# Reshaping a helical minibinder against HigB

The binder covered a sheet face of the bacterial mRNA interferase HigB, together with the helical segments at its edges. Isoleucine, tryptophan and tyrosine side chains made up the middle of this surface, and charged and polar groups lined its rim.

Target sequence: MRVIALSTLKVFWENDSSRADAIQPTLAWHRHALKADWSLPAEVKADFKNASILKDGRAVFNIAGNKYRLVVWINYPYKIVYIRFIGTHAQYDRIDAQTI

Starting minibinder, 84 residues: SLQDRKDKELQEAIELDIANAKAVLKAVRKDIRKARAAADDSSKKKALLKFLLRNRKMFQKALREQKVEHRKLKARRAARAAAQ

Here is the predicted structure of the unmutated complex.
């Protein structure tokens, strides 16, 4: 898949030293997503069993256990993952994963 | 400096993100042209075109957001260089 935007991920951990534990798990997710060829949501769930599959190509991943949430919009025909949000569990509770 | 290295890596990431957004927009725009050129006005063609136009809008937004971040970072780097 193509991923937009790696810079969104980098800004998240570079702006707060307390988020250093996000670096390696998020980069591991990113490397996996770059190699993946997802055609449908079931393939995403097969790769990430703890992922939440939402409507309209939306998905939520757990990063560093349950500490961080990564919200994406997946366009399967164009093989694109569009990163919409990364944050702590508390920050995730304040957004709408379906519409952010 | 460490901050200069972090900013260089961030700028490279933004430039890659812009390239990816441009690549997908090129593909979507090509498919829009093909769909409009078809001599059929079926409900399937209308649904495909609606889907493609929605995709174009989303990836145009992605490109604009990354270009804003690129300009902000370049300005911040220039200001820091001028202060040294």
């Amino acid at each position: 898949m193509r991923v937009i935007a790696l810079s969104t991920l980098k800004v998240f951990w570079e702006n707060d030293s307390s988020r250093a534990d996000a670096i390696q798990p998020t980069l591991a997710w990113h490397r996996h997503a770059l190699k993946a060829d997802w055609s449908l949501p079931a393939e995403v769930k097969a790769d990430f069993k703890n992922a939440s599959i939402l409507k309209d190509g939306r998905a939520v991943f757990n990063i560093a256990g349950n500490k961080y949430r990564l919200v994406v919009w997946i366009n399967y025909p164009y093989k694109i993952v569009y990163i919409r949000f990364i944050g702590t569990h508390a920050q995730y509770d304040r957004i709408d994963a379906q519409t952010i | 400096s460490l901050q200069d290295r972090k900013d260089k890596e961030l700028q490279e990431a933004i430039e890659l993100d812009i390239a990816n957004a441009k690549a997908v927009l090129k593909a979507v725009r090509k498919d829009i042209r093909k769909a409009r050129a078809a001599a059929d006005d079926s409900s399937k063609k209308k649904a495909l075109l609606k889907f493609l136009l929605r995709n174009r809008k989303m990836f145009q937004k992605a490109l604009r957001e990354q270009k804003v971040e690129h300009r902000k970072l370049k300005a911040r780097r220039a200001a820091r260089a001028a202060a040294q």

The structures were computed and every binding outcome was inferred from them, with nothing measured in the lab. Each mutant was made from, and compared with, the parent sequence, meaning the best design up to that point.

## 1. Ala62→Met

Changing Ala62 to Met in the binder's second helix improved predicted binding. Alanine had reached only the target's Tyr82, whereas methionine also lay against HigB Ile4 and Ile80. The longer, flexible side chain probably filled spare room over this hydrophobic patch. Binder Phe59 and Gln66 also gained packing, although the first helix gave up some contacts. Met62 was carried forward.

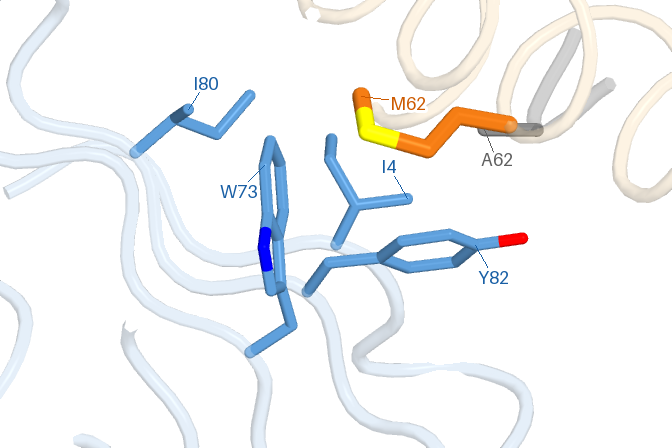
Ala62→Met, with the old side chain in gray, the new one in orange, and HigB Ile4, Trp73, Ile80 and Tyr82 in blue. Each close-up shows one of several predicted models, with close polar atoms joined by dashes; only those that persist from model to model count as bonds in the text.

## 2. Asp17→Pro

With Asp17→Pro in the first helix, the modelled interaction got weaker. Aspartate had rested against HigB Ile4 and Ala5 and hydrogen-bonded to the backbone of its Leu6 and Ser7. The mutant docked differently, leaving proline beside the target's Ile100. Proline cannot make those side-chain bonds and tends to distort helices, and either effect may have displaced the binder.

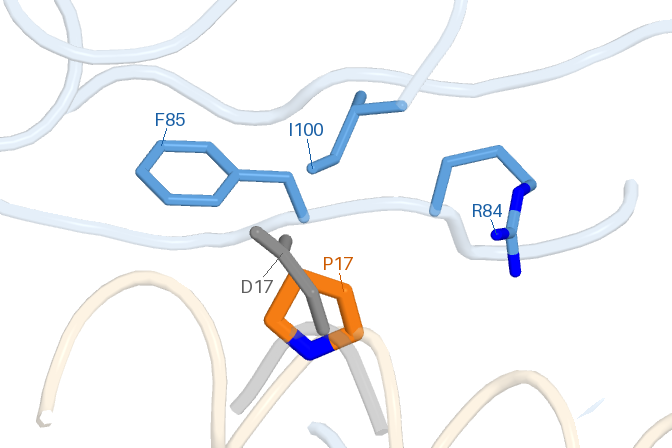
Asp17→Pro near HigB Arg84, Phe85 and Ile100, with the old binder laid onto the new pose.

## 3. Asn20→Ser

Predicted binding was essentially unchanged by Asn20→Ser in the first helix. Asparagine had leaned on the target's Arg2, while the shorter serine only grazed that residue and HigB Ile4. The original contact apparently contributed little, and the parent sequence stayed as it was.

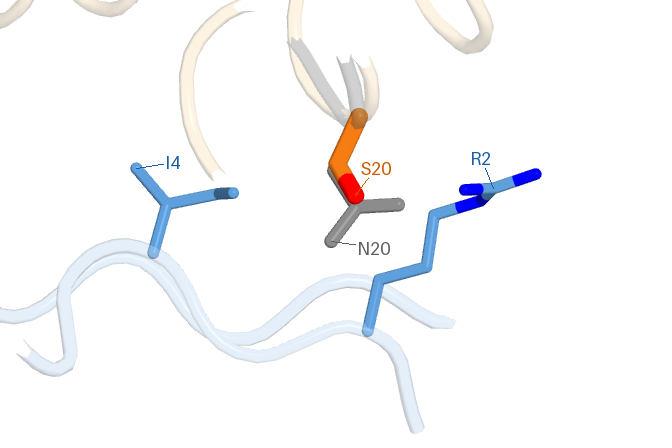
Asn20→Ser beside HigB Arg2 and Ile4.

## 4. Ala13→Ile

Ala13→Ile, also in the first helix, left the modelled interaction about level. Isoleucine kept alanine's contacts with HigB Leu6 and Lys10 and reached its Ser7 too. However, binder Leu10 parted from target Lys10, and binder Asp17 lost its bond to the target's Leu6 backbone. Gains and losses may have cancelled, and the change was not kept.

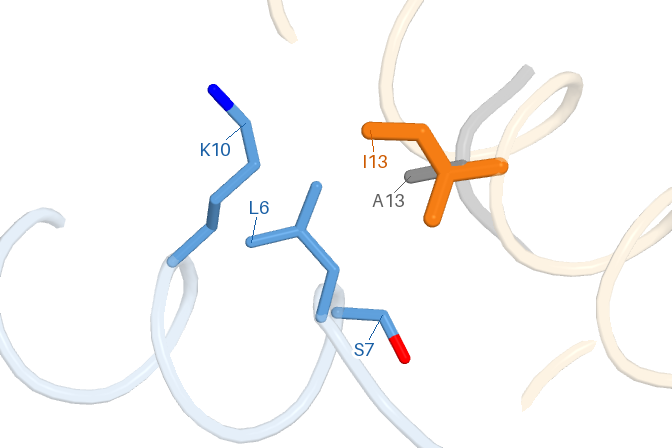
Ala13→Ile with HigB Leu6, Ser7 and Lys10.

## 5. Leu52→Tyr

The second-helix change Leu52→Tyr made no appreciable difference to predicted binding. Both side chains sat against HigB Tyr78, so the ring and hydroxyl found no new partner, although binder Asn20 regained contact with target Ile4. Leucine seemed sufficient here and was retained.

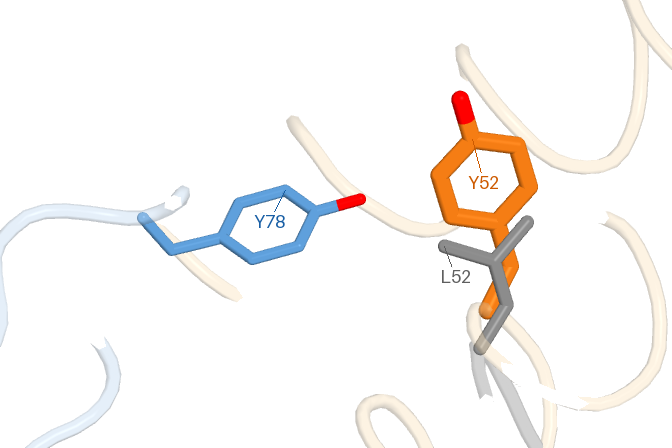
Leu52→Tyr next to HigB Tyr78.

## 6. Ala21→Phe

Ala21→Phe in the first helix sharply reduced predicted binding. Alanine had just brushed the target's Ile4. The mutant could not be placed reliably on HigB, so its contacts offered no explanation. One plausible reading is that a phenyl ring did not fit where the helix ran close to the sheet.

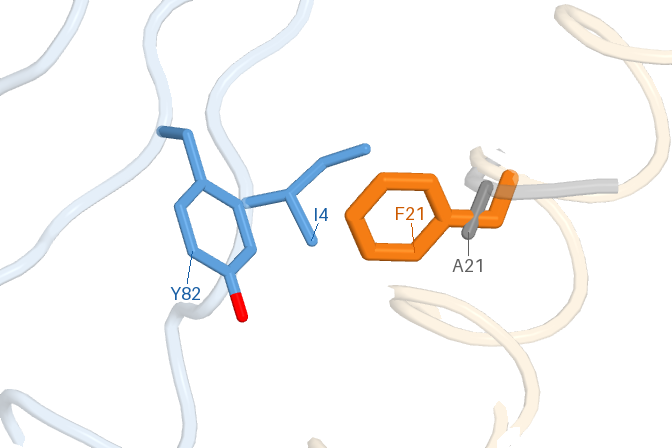
Ala21→Phe with HigB Ile4 and Tyr82.

## 7. Met62→Phe

The modelled interaction became much weaker with Met62→Phe. Like methionine, the ring touched HigB Ile4 and Tyr82, but it traded the target's Ile80 for Ala5. Nearby, binder Phe59 lost its hold on HigB Asn75 and Tyr78. Since methionine outperformed both alanine and phenylalanine, this site seemed to need hydrophobic reach combined with flexibility.

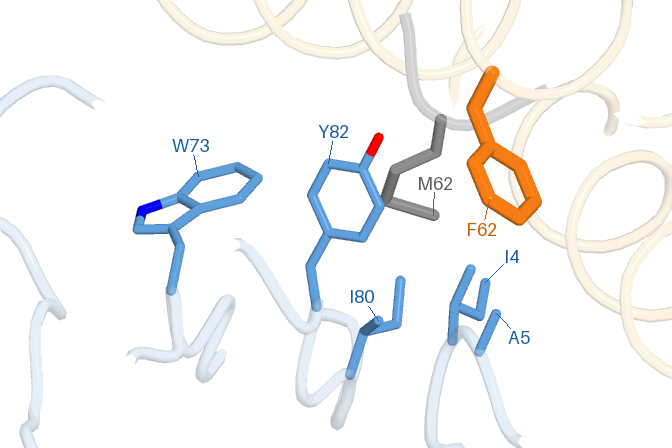
Met62→Phe among HigB Ile4, Ala5, Trp73, Ile80 and Tyr82.

## 8. Asn55→Trp

Asn55→Trp in the second helix caused a large drop in predicted binding. A hydrogen bond to HigB Asn75 gave way to packing across the target's Trp73, Ile74, Asn75 and Tyr82, while binder Phe51 came away from target Pro77. The broader contact probably could not repay the loss of a polar partner and the disturbance to neighbouring residues.

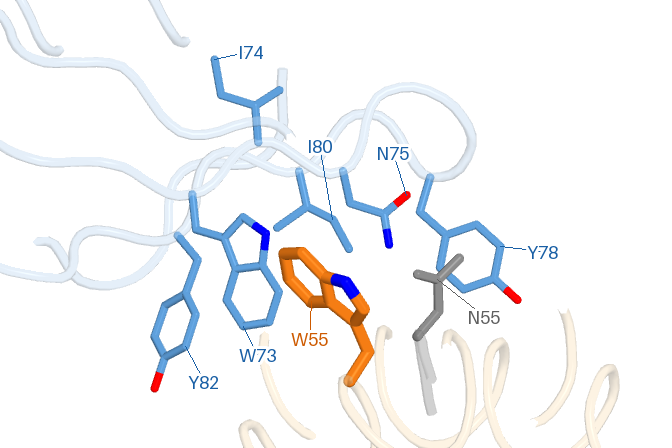
Asn55→Trp with HigB Trp73, Ile74, Asn75, Tyr78, Ile80 and Tyr82.

## 9. Asp17→Tyr and Glu65→Phe

Together, Asp17→Tyr and Glu65→Phe, one in each helix, greatly weakened the modelled interaction. Asp17 had bonded to the backbone of HigB Leu6 and Ser7. Glu65 had made a hydrogen bond to target Tyr82 and a salt bridge to target Arg84. No dependable binding arrangement emerged for the mutant. Aromatic rings were likely poor substitutes for these carboxylates, but the damage could not be assigned to either change alone.

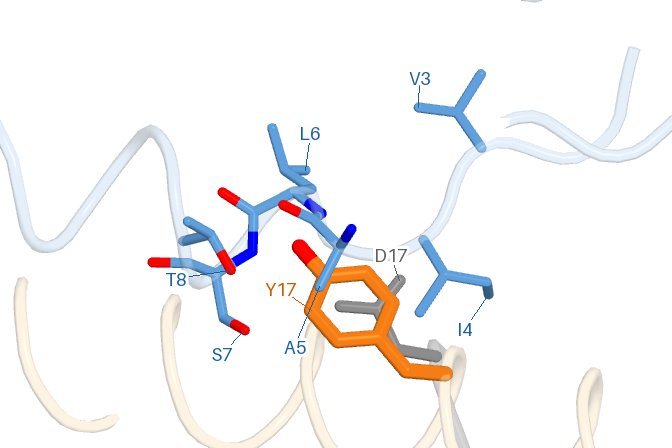
Asp17→Tyr beside HigB Val3 through Thr8, with the mutant laid onto the earlier design's pose.

## 10. Lys61→Val

After Lys61→Val in the second helix, predicted binding stayed about the same. Lysine had sat near the target's Arg84, another positive charge, whereas valine only skimmed HigB Tyr82. Removing the apparent repulsion brought no benefit, perhaps because a flexible lysine exposed to water paid little for it. The parent sequence kept Lys61.

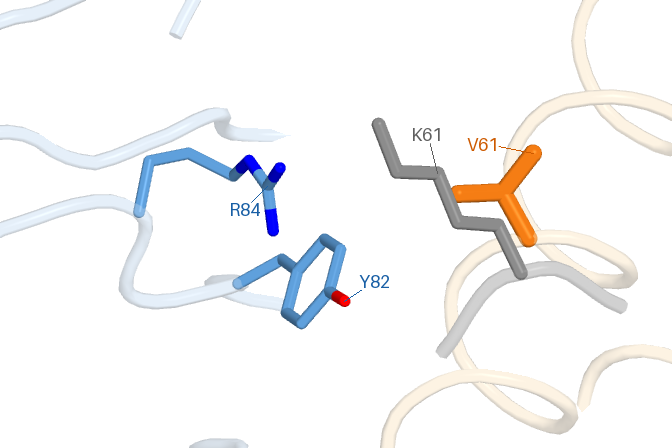
Lys61→Val near HigB Tyr82 and Arg84.

## 11. Asn20→Thr and Ala27→Lys

Pairing Asn20→Thr with Ala27→Lys in the first helix made the modelled interaction stronger. Threonine kept the contact with HigB Arg2 and added one with its Ile4, while lysine lay against target Tyr78 as alanine had. Binder Arg54 also formed a salt bridge with HigB Asp56, although binder Leu10 and Asp17 shed some contacts.

Threonine's methyl group may have supplied packing that serine lacked, and lysine's long aliphatic stem can suit an aromatic face. Neither change was tested alone, so the gain belonged to the pair, and both entered the parent sequence.

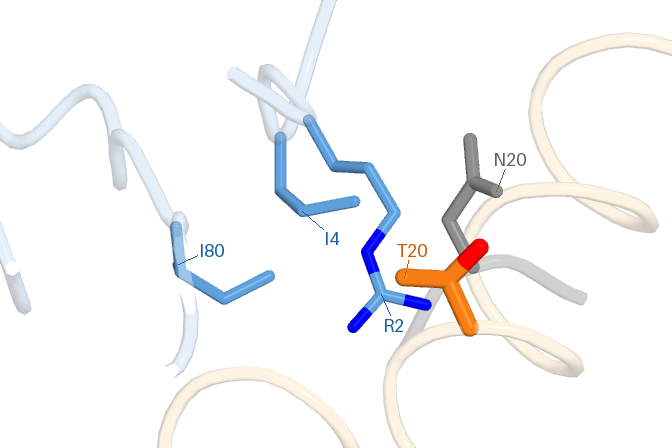
Asn20→Thr with HigB Arg2, Ile4 and Ile80.

## 12. Asp31→Ile and Met58→Ile

Combining Asp31→Ile in the first helix with Met58→Ile in the second reduced predicted binding severely. Aspartate had hydrogen-bonded to HigB Tyr78, and methionine had covered the target's Trp73 and Tyr82. The mutant's placement was too uncertain to interpret. The missing hydrogen bond, a stiffer branched side chain against the aromatics, or both could have been responsible.

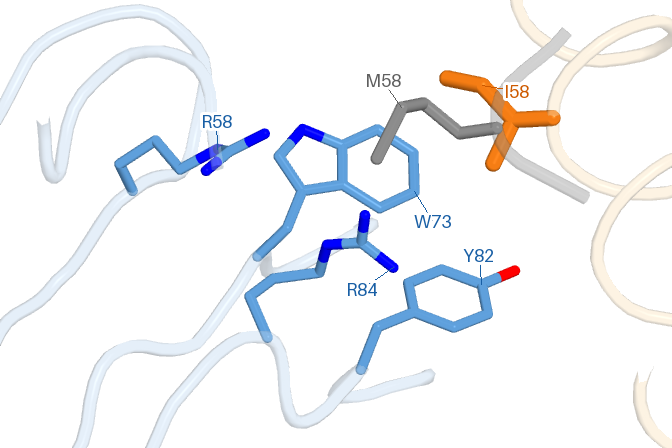
Met58→Ile near HigB Arg58, Trp73, Tyr82 and Arg84.

## 13. Lys8→Glu

Reversing a charge early in the first helix with Lys8→Glu left predicted binding effectively unchanged. Neither side chain made a lasting contact with HigB, which likely explained the indifference. The change was not carried forward.

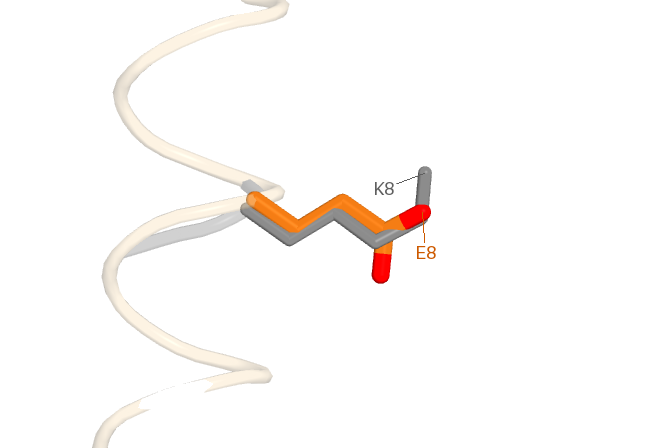
Lys8→Glu, with no target residue close enough to draw.

## 14. Ala35→Leu

The modelled interaction held roughly steady with Ala35→Leu, near the other end of that helix. Leucine engaged the target no more consistently than alanine had, so its extra hydrophobic surface apparently went unused. Alanine stayed.

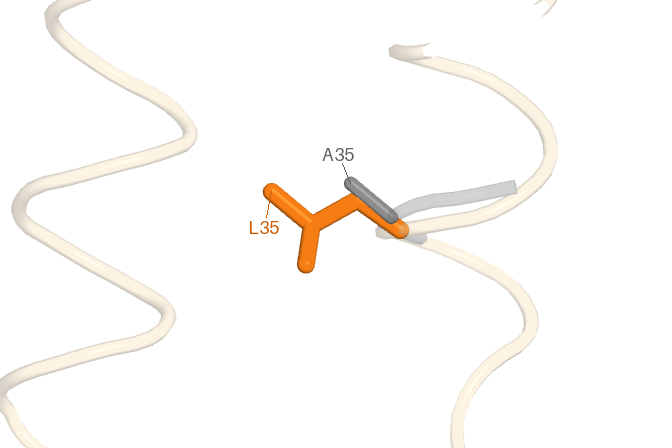
Ala35→Leu, with no HigB residue near enough to appear.

## 15. Met58→Trp

Met58→Trp in the second helix reduced predicted binding. Tryptophan preserved methionine's contacts with HigB Trp73 and Tyr82 and extended to its Asn75 and Ile80. Other contacts appeared elsewhere, but binder Phe59 lost touch with target Trp73. The bulky indole may have gained its ground at the expense of this neighbour.

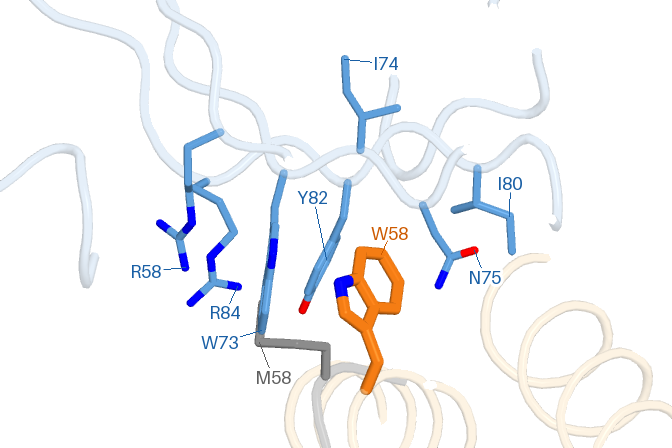
Met58→Trp among HigB Arg58, Trp73, Ile74, Asn75, Ile80, Tyr82 and Arg84.

## 16. Asn55→Ser

With Asn55→Ser, predicted binding improved. Serine hydrogen-bonded to HigB Asn75 just as asparagine had, so the contacts did not explain the gain. Alongside the tryptophan result, it suggested that a small polar side chain fitted this spot most comfortably. Ser55 joined the parent sequence.

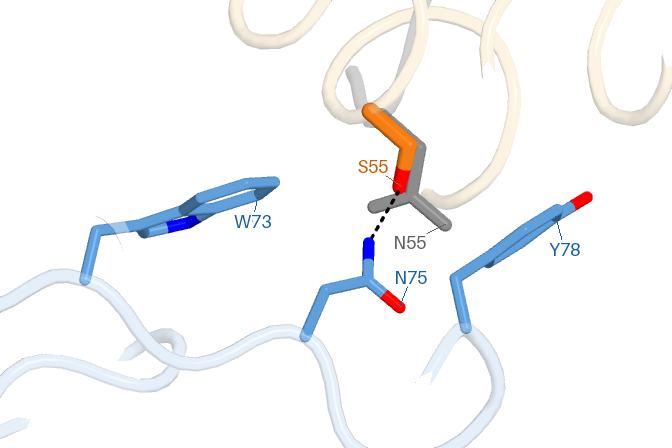
Asn55→Ser beside HigB Trp73, Asn75 and Tyr78.

## 17. Phe59→Leu

Phe59→Leu in the second helix weakened the modelled interaction. Phenylalanine had spanned the target's Trp73, Asn75, Tyr78 and Ile80, of which leucine reached only Trp73. Binder Val24 picked up contact with HigB Tyr78, but this apparently could not replace the broad ring. Phe59 was retained.

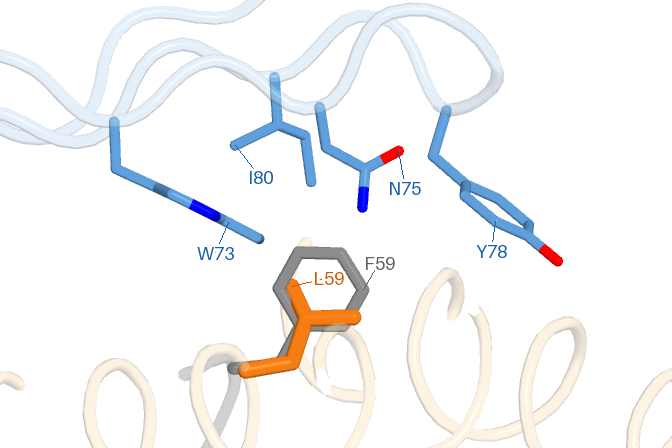
Phe59→Leu with HigB Trp73, Asn75, Tyr78 and Ile80.

## The resulting design and what HigB favored

Mutant 16 was the best overall. It carried Asn20→Thr, Ala27→Lys, Asn55→Ser and Ala62→Met, with a confidently modelled interface and predicted binding far better than at the start.

Final sequence: SLQDRKDKELQEAIELDIATAKAVLKKVRKDIRKARAAADDSSKKKALLKFLLRSRKMFQKMLREQKVEHRKLKARRAARAAAQ

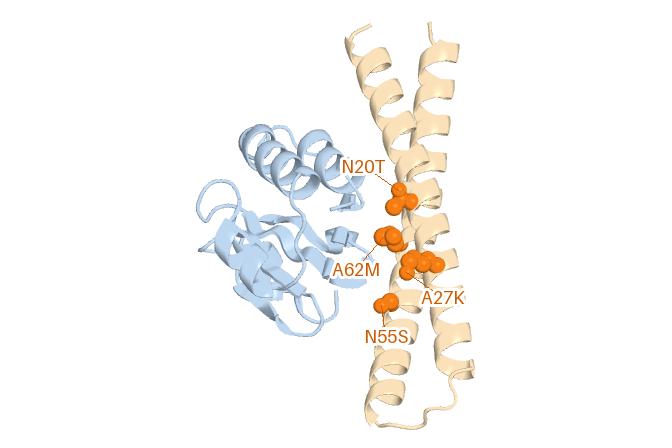
The final complex, with HigB in pale blue, the binder in pale orange, and side chains that differ from the start as orange spheres.

The predictions favored a closely fitted hydrophobic centre on the binder's second helix. Flexible Met62 lay over HigB Ile4, Ile80 and Tyr82, Met58 covered the target's Trp73 and Tyr82, and aromatic Phe59 bridged from HigB Trp73 to Tyr78. Beside them, position 55 did best with a small hydrogen-bonding partner for target Asn75.

Around that centre, the favored binder paired Thr20 with Lys27 and kept its acidic residues: Asp17 by the target's N-terminal segment, Asp31 at HigB Tyr78, and Glu65 at HigB Tyr82 and Arg84. Asp31 and Glu65 were altered only in double mutants, so their individual importance remained uncertain.

The models argued against large rings at binder positions 21, 55, 58 and 62, proline at 17, and trimming Phe59 to leucine. The changes tried at 8, 13, 35, 52 and 61 made little difference. On this surface, predicted binding seemed to depend more on how a side chain fitted among its neighbours than on how many target residues it touched.